An exposed β-strand poses a two-part chemical problem. Its backbone must trade water for new hydrogen-bond partners, while the side chains around it, some greasy and some charged, need compatible neighbours. The site here, on a genomic island protein from Bartonella, consists mostly of such strands. Every structure and binding effect described is computed, not measured.

Target sequence: MADYLPQPLQGRNLHTQQVSFLRLNFSYQDKENALKIGILPRGALITSIKVFVKTAFSDTKVKIGCTAGGNEFGEAEIKQQAVKEVKPTNQKEFIPYDEELTLYAKADKTVQAGQASIVVEFVTNH

Starting binder sequence: EYEYEYEDFEDFVDLDPEDWFLRYARRRARRIFREYEESGRYRYYFYYESDGNNSIVTFYLTYDQ

Modelled complex:
């Protein structure tokens, strides 16, 4: 019970490693400009972004970034049932930022079917 | 695109999204932590929070030297 409380280890000569995962579920019914995935804490390094497409979005891409509607962290086609890896648009790899970031997702079209999950994996003590 | 492990794909399609997410995340975390698990005394714990379509889980591995 205590092991899952949000209290970091203290007062010990211990070595700690951690990894975090954010999940956003979305569907074709989410018509907003951008959906919030979650918060990336200061200094975090994204190690993976994947889109798990359960039901296809016809001829649609999803953009993932740190600005509403942006694609700073990449894009994926979500037009078939599949797992898609998302990679940074203008860089070969993810980098850490010295500030807290809000992560957003936005589909580029309105369609009549589709359901997916986005999972962002990150580390904070790299 | 990646080829998906068959079990993970069936879980994604068949399970409740929250159950799937926790199984997937735990599996990933154990792969990441595998080196430290092999080196001695260690403990796992996690923190999980969910709000409908949004979730976060963090896994912690601690060990004595």
């Amino acid at each position: 019970m205590a092991d899952y409380l949000p209290q970091p280890l203290q007062g010990r000569n211990l070595h700690t490693q951690q990894v975090s995962f954010l999940r956003l579920n979305f569907s074709y019914q989410d018509k907003e400009n951008a959906l919030k995935i979650g918060i990336l804490p200061r200094g975090a390094l994204i190690t993976s972004i994947k889109v798990f497409v359960k039901t296809a979005f016809s001829d649609t891409k999803v953009k993932i970034g740190c600005t509403a509607g942006g694609n700073e962290f990449g894009e994926a086609e979500i037009k078939q049932q599949a797992v898609k890896e998302v990679k940074p648009t203008n860089q070969k790899e993810f980098i850490p930022y010295d500030e807290e970031l809000t992560l957003y997702a936005k589909a580029d079209k309105t369609v009549q079917a589709g359901q997916a999950s986005i999972v962002v994996e990150f580390v904070t003590n790299h | 695109e990646y080829e998906y492990e068959y079990e993970d794909f069936e879980d994604f399609v068949d399970l409740d999204p929250e159950d799937w997410f926790l199984r997937y995340a735990r599996r990933r975390a154990r792969r990441i932590f595998r080196e430290y698990e092999e080196s001695g005394r260690y403990r796992y714990y996690f923190y999980y929070e969910s709000d409908g379509n949004n979730s976060i889980v963090t896994f912690y591995l601690t060990y004595d030297q």

The binder lays its second strand along the target's His15 to Arg23, and its two helices cover the neighbouring sheet. Each round edits the binder and compares the result with the baseline, the best design so far, which is initially this starting sequence.

The first round edits Ala29 to Pro and Leu61 to Phe. Ala29, in the second helix, grazes target Val19 and Phe21, while Leu61 pairs its backbone with target Gln17. The pair is likely to be highly detrimental to binding relative to the baseline. Phe61 keeps the pairing and Pro29 meets target Phe21, but binder Tyr36 leaves target Gln17. Proline cannot donate a backbone hydrogen bond, so it may distort the helix.

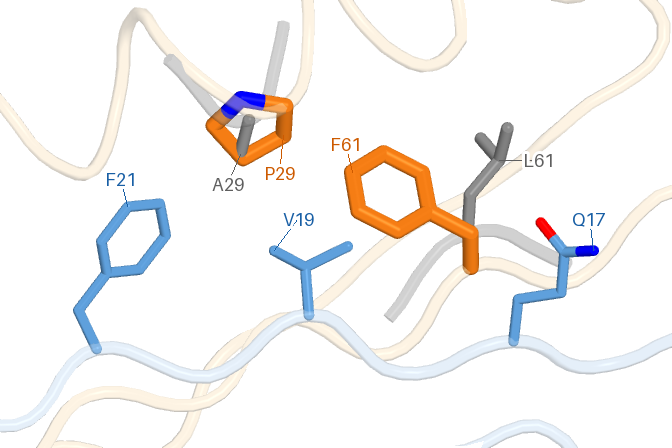
Leu61 to Phe and Ala29 to Pro, with old side chains in gray, new ones in orange, and target Gln17, Val19 and Phe21 in blue. These views use one predicted model apiece and draw its polar contacts as dashes; the text counts only contacts that most of the models share.

Next come Phe46 to Gly, Asn54 to Tyr and Thr62 to Leu, all in strands. Phe46 skims target Asp3 and Tyr4, Asn54 hydrogen-bonds to the backbone of target Lys36 and Ile37, and Thr62 touches target Leu9. The predicted interaction suffers badly. Tyr54 trades those bonds for contact with target Leu24 and Lys36, Leu62 moves to target Leu14 and Thr16, and Gly46 makes no lasting contact. Glycine is a poor strand former and may weaken the binder's fold.

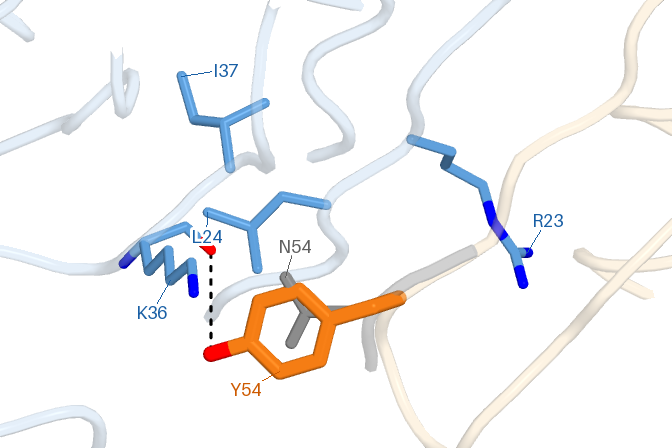
Asn54 to Tyr, with target Arg23, Leu24, Lys36 and Ile37.

Round three edits Phe33 to Ser, Asn53 to Met and Tyr60 to Gln. Helical Phe33 covers target Gln17, Gln18 and Val19, loop residue Asn53 pairs with target Asn25, and Tyr60 lies against target Gln18. Modelled binding strength seems lower than the baseline's. Met53 keeps its pairing and Gln60 hydrogen-bonds to target Gln18, but Ser33 falls out of reach. The lost aromatic cover is a plausible cause.

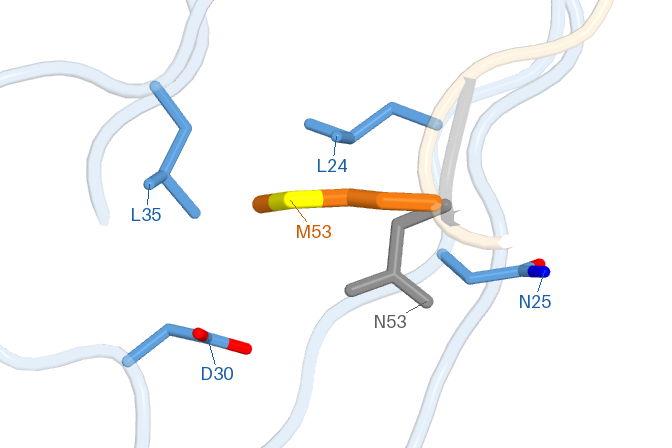
Asn53 to Met, with target Leu24, Asn25, Asp30 and Leu35.

Round four edits Phe9 to Leu and Trp20 to Phe, one in each helix. Phe9 touches target Gln81, and Trp20 spans target Phe52, Ser117 and Val119. Predicted affinity turns out higher. Leu9 settles against target Ala82 and Val83, Phe20 keeps only target Phe52, and binder Val13 now reaches target Gln81. Smaller hydrophobic groups may let the helices seat better. Both edits enter the baseline.

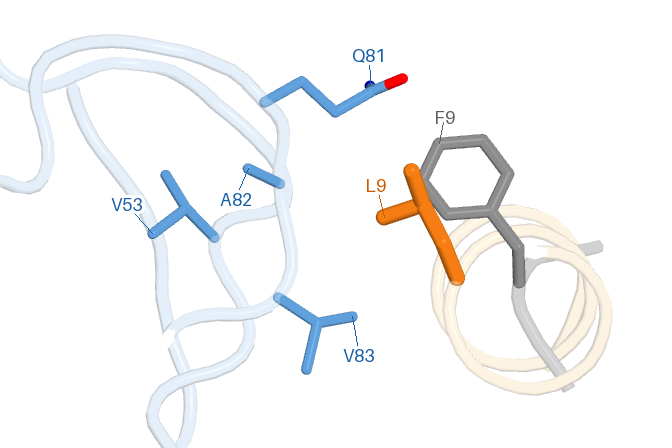
Phe9 to Leu, with target Val53, Gln81, Ala82 and Val83.

The following edits are Ala25 to Asp, Phe33 to Leu and Arg43 to Lys. Helical Ala25 sits against target Phe21, Phe33 covers target Gln17 to Val19, and Arg43, in the first strand, touches target Leu9. Here the edits sharply lower computed binding. The binder shifts, Leu33 retains target Gln17 and Val19, and Lys43 loses contact. Asp25 presses a carboxylate against the target's aromatic ring, probably shedding water without gaining a polar partner.

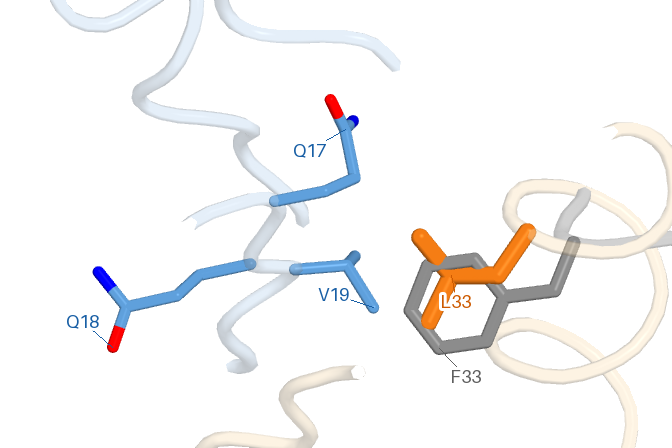
Phe33 to Leu, with target Gln17, Gln18 and Val19.

Round six edits Phe20 to Ala and Phe33 to Thr, replacing rings that meet target Phe52 and target Gln17 to Val19, respectively. So edited, the binder is expected to bind less strongly. Neither new side chain holds a contact, which suggests that one or both positions need hydrophobic bulk.

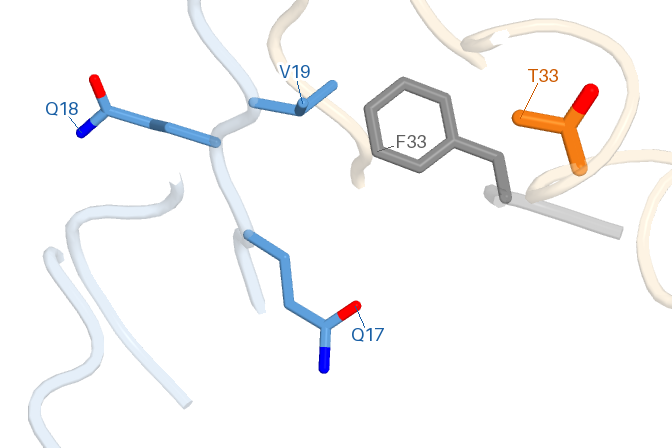
Phe33 to Thr, with target Gln17, Gln18 and Val19.

Round seven edits Glu18 to Tyr, Arg28 to Gln and Tyr45 to His. In the second helix, Glu18 brushes target Arg23, while Arg28 lies on target Phe21 and forms a salt bridge with target Glu121. Tyr45, in the first strand, touches target Pro6. These edits are likely to be detrimental to binding. Tyr18 stays marginal, His45 loses contact, and Gln28 keeps the ring but not the salt bridge. That missing charge pair may explain the drop, although binder Tyr63 also loses its pairing with target His15.

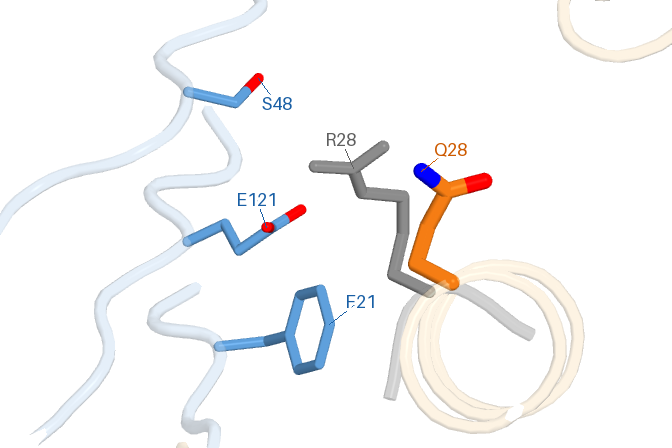
Arg28 to Gln, with target Phe21, Ser48 and Glu121.

Next are Pro17 to Glu and Tyr45 to Arg. Pro17, early in the second helix, skims target Arg23, Asn25, Gln115 and Ser117, and Tyr45 touches target Pro6. The modelled interaction is essentially unaffected. Glu17 gains a salt bridge with target Lys54 and a hydrogen bond to target Gln115, while Arg45 loses contact. Either the changes cancel or these contacts are worth little.

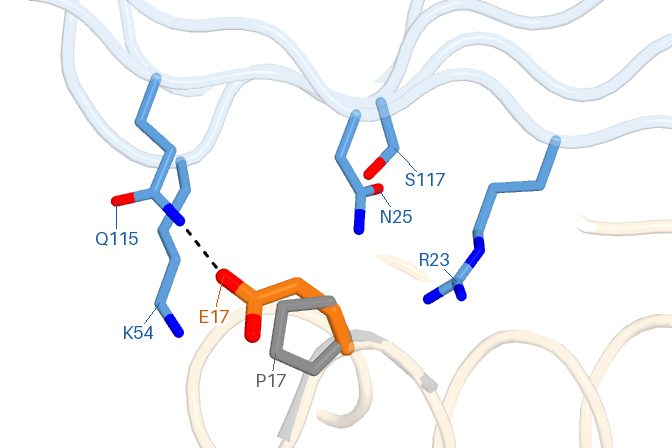
Pro17 to Glu, with target Arg23, Asn25, Lys54, Gln115 and Ser117.

Round nine edits Val13 to Leu, Ser55 to Ala and Tyr60 to Thr. Val13, in the first helix, touches target Gln81. Ser55 hydrogen-bonds to target Arg23 through both side chain and backbone, and Tyr60 lies against target Thr16 and Gln18. Predicted binding strength seems higher than the baseline's. Leu13 also reaches target Lys54, Thr60 hydrogen-bonds to target Gln18, and Ala55 keeps its backbone pairing while target Arg23 finds a salt bridge with binder Glu18. Leucine's reach and threonine's preference for strands may both help. All three edits are carried forward.

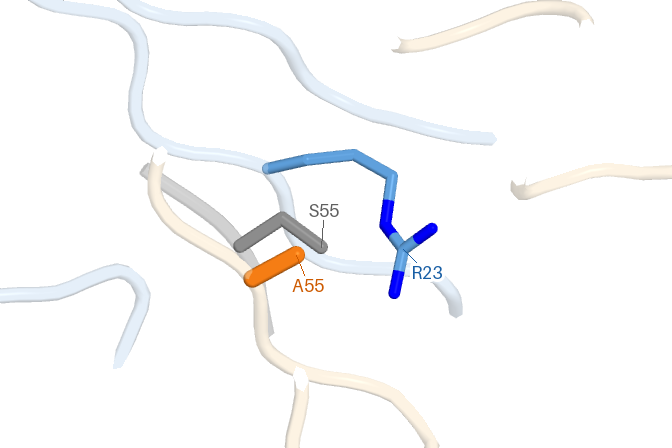
Ser55 to Ala, with target Arg23.

Round ten edits Phe12 to Leu and Ala25 to Val. From the first helix, Phe12 contacts target Phe52, Val53, Lys54 and Ser117, while Ala25 faces target Phe21. Computed affinity turns out lower. Val25 keeps its contact, but Leu12 holds none, suggesting that this patch needs the broad ring.

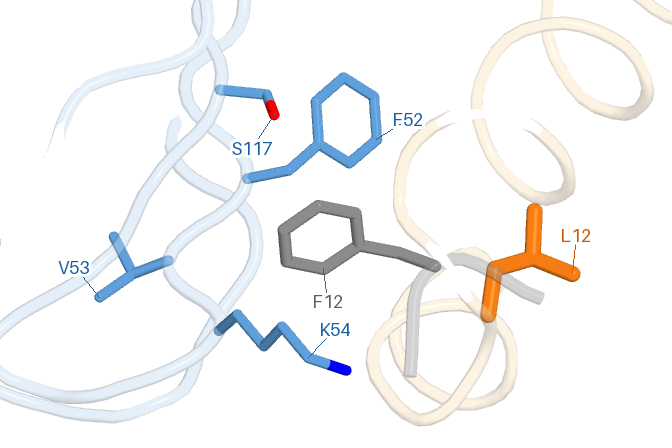
Phe12 to Leu, with target Phe52, Val53, Lys54 and Ser117.

Then come Glu5 to Asp and Ala25 to Thr. Glu5, in the first helix, grazes target Val83, and Ala25 rests on target Phe21. Here the edits keep predicted binding steady. Asp5 forms a salt bridge with target Lys50, and Thr25 stays against the ring. Threonine is about the size of valine, so this points toward Leu12 as the previous round's problem.

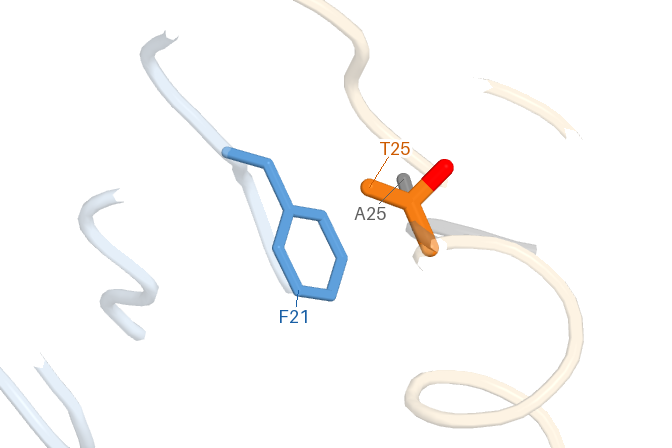
Ala25 to Thr, with target Phe21.

Round twelve edits Pro17 to Val and Phe20 to Leu. Pro17 brushes target Arg23 and Asn25, and Phe20 meets target Phe52. This variant is expected to bind about as strongly as the baseline. Val17 touches target Asn25 and Lys54, and Leu20 retains target Phe52, so position 20 apparently does not need a ring.

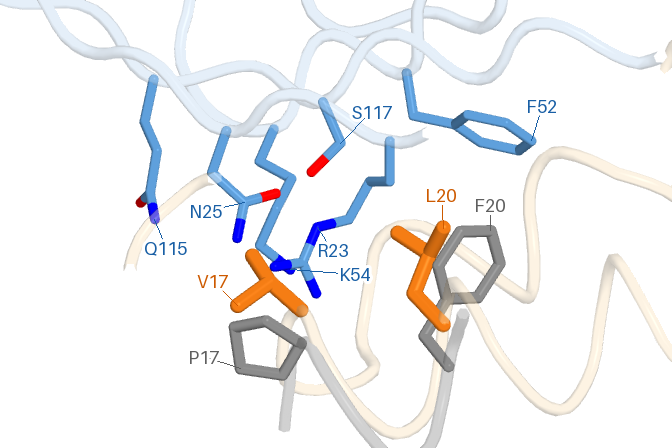
Pro17 to Val and Phe20 to Leu, with target Arg23, Asn25, Phe52, Lys54, Gln115 and Ser117.

Round thirteen edits Glu5 to Asp, Glu37 to Leu and Ile56 to Leu. Glu5 skims target Val83, loop residue Glu37 has no regular target partner, and Ile56, in the pairing strand, touches target Leu22. The set is likely to be neutral for binding. Asp5 bridges to target Lys50, Leu37 stays clear, and Leu56 preserves the hydrophobic contact, as befits an isomer.

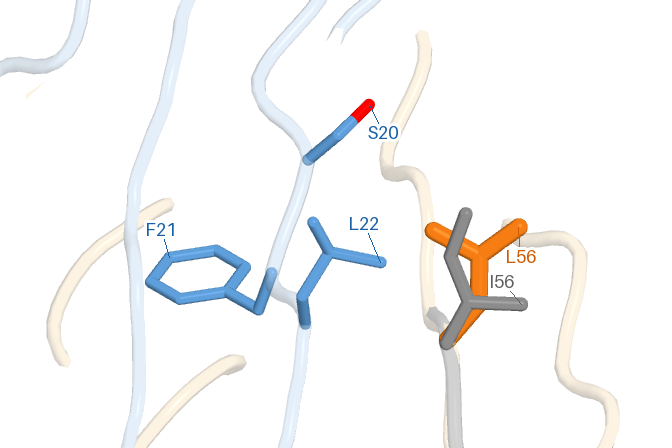
Ile56 to Leu, with target Ser20, Phe21 and Leu22.

Next, three helical acids change length: Glu5 to Asp, Asp11 to Glu and Glu18 to Asp. Glu5 grazes target Val83, Asp11 holds no target contact, and Glu18 bridges to target Arg23. The predicted interaction is about the same. Asp18 keeps its bridge, Glu11 remains unengaged, and Asp5 again pairs with target Lys50. Competition from water may make that added bridge worth little.

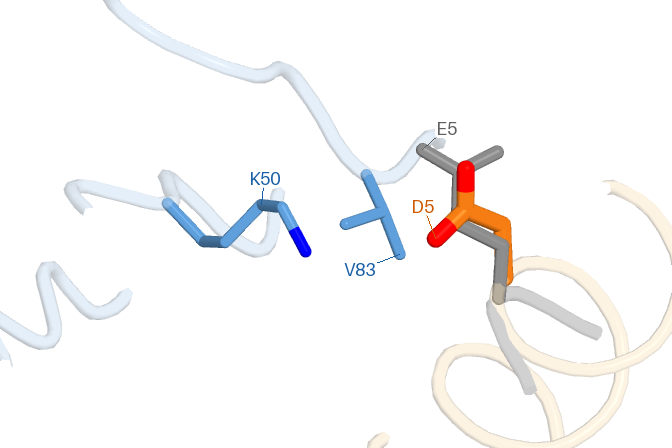
Glu5 to Asp, with target Lys50 and Val83.

Round fifteen edits Pro17 to Glu, Ile56 to Leu and Val57 to Tyr. Pro17 skims target Arg23 and Asn25, Ile56 touches target Leu22, and Val57 both pairs with and rests against target Phe21. Modelled binding strength seems level with the baseline. The strand contacts survive, Glu17 hydrogen-bonds to target Asn25, and Tyr57 to target Arg23. The binder's own Phe21 moves from target Phe21 and Leu22 toward target Phe52 and Ser117, perhaps an even trade.

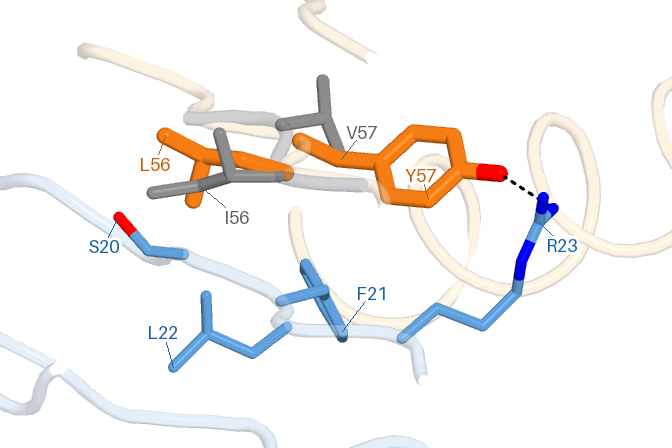
Val57 to Tyr and Ile56 to Leu, with target Ser20, Phe21, Leu22 and Arg23.

Round sixteen edits Glu18 to Trp and Asn54 to Arg. Glu18 bridges to target Arg23, and Asn54 hydrogen-bonds to the backbone of target Lys36 and Ile37. Predicted affinity turns out practically unchanged. Trp18 only brushes target Arg23, and Arg54 lies against target Leu24 and the like-charged Lys36. The original polar contacts thus look dispensable, which makes Asn54's lost bonds an unlikely explanation for round two.

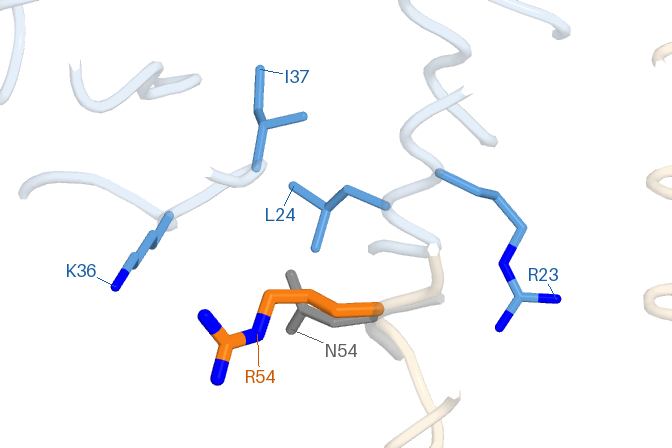
Asn54 to Arg, with target Arg23, Leu24, Lys36 and Ile37.

Round seventeen combines just Glu5 to Asp and Ile56 to Leu, at positions that graze target Val83 and touch target Leu22, respectively. Here the pair keeps computed binding steady. Leu56 holds its contact, but Asp5 only skims target Lys50 and Val83, so its earlier salt bridge appears unreliable.

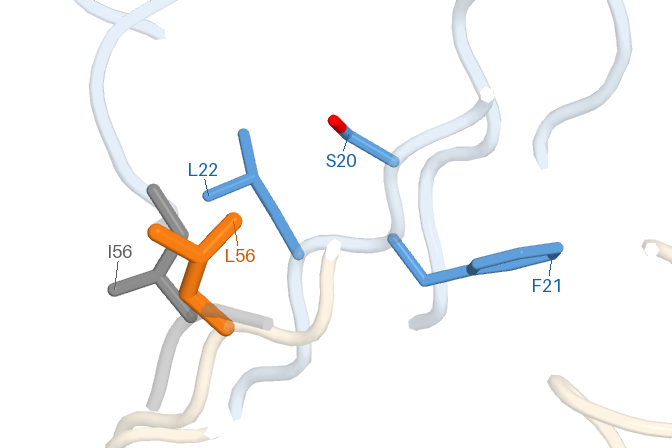
Ile56 to Leu, with target Ser20, Phe21 and Leu22.

Round eighteen edits Ala25 to Tyr and Leu61 to Met. Ala25 rests on target Phe21, and Leu61 pairs with target Gln17. With these edits, the binder is expected to bind less strongly. Met61 keeps the pairing, and Tyr25 stays on the ring while hydrogen-bonding to target Arg23. Binder Phe21 shifts, suggesting crowding, but round fifteen tolerates a similar shift, so the contacts do not fully explain the loss.

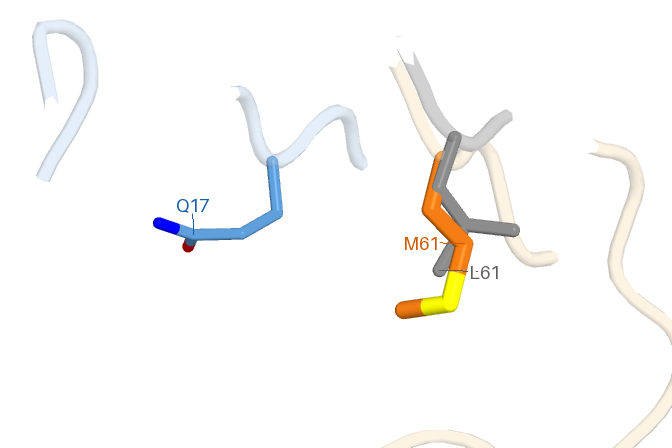
Leu61 to Met, with target Gln17.

The best design overall is the round-nine baseline, carrying Phe9 to Leu, Val13 to Leu, Trp20 to Phe, Ser55 to Ala and Tyr60 to Thr. It is predicted to bind better than the start, with a confidently modelled interface.

Final binder sequence: EYEYEYEDLEDFLDLDPEDFFLRYARRRARRIFREYEESGRYRYYFYYESDGNNAIVTFTLTYDQ

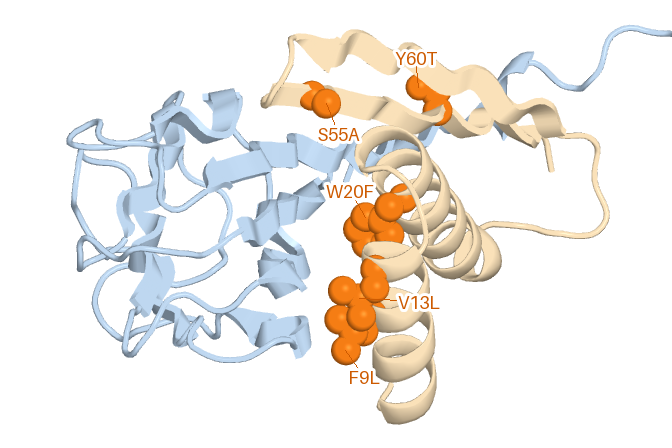
The final complex, with the target in pale blue, the binder in pale orange, and side chains that differ from the start as orange spheres.

The predictions favor a binder that pairs its backbone with target His15, Gln17, Val19, Phe21, Arg23 and Asn25, then covers the adjoining sheet with hydrophobic side chains. On the binder, that means leucines at 9 and 13 near target Lys54 and Gln81 to Val83, and phenylalanine or leucine at 20 against target Phe52. It also means phenylalanines at 12, beside target Phe52 to Lys54, and at 33, over target Gln17 and Val19. Binder position 25 suits a small, uncharged residue against target Phe21, Arg28 supplies a partner for target Glu121, and Ala55 and Thr60 suit the pairing strand.

The predictions argue against shrinking binder Phe12 or Phe33, placing charge or a large ring at 25, and putting proline mid-helix or glycine in a strand. Extra polar contacts from binder positions 5 and 17 bring no evident gain. Because every round combines edits, each preference for a single position remains an inference.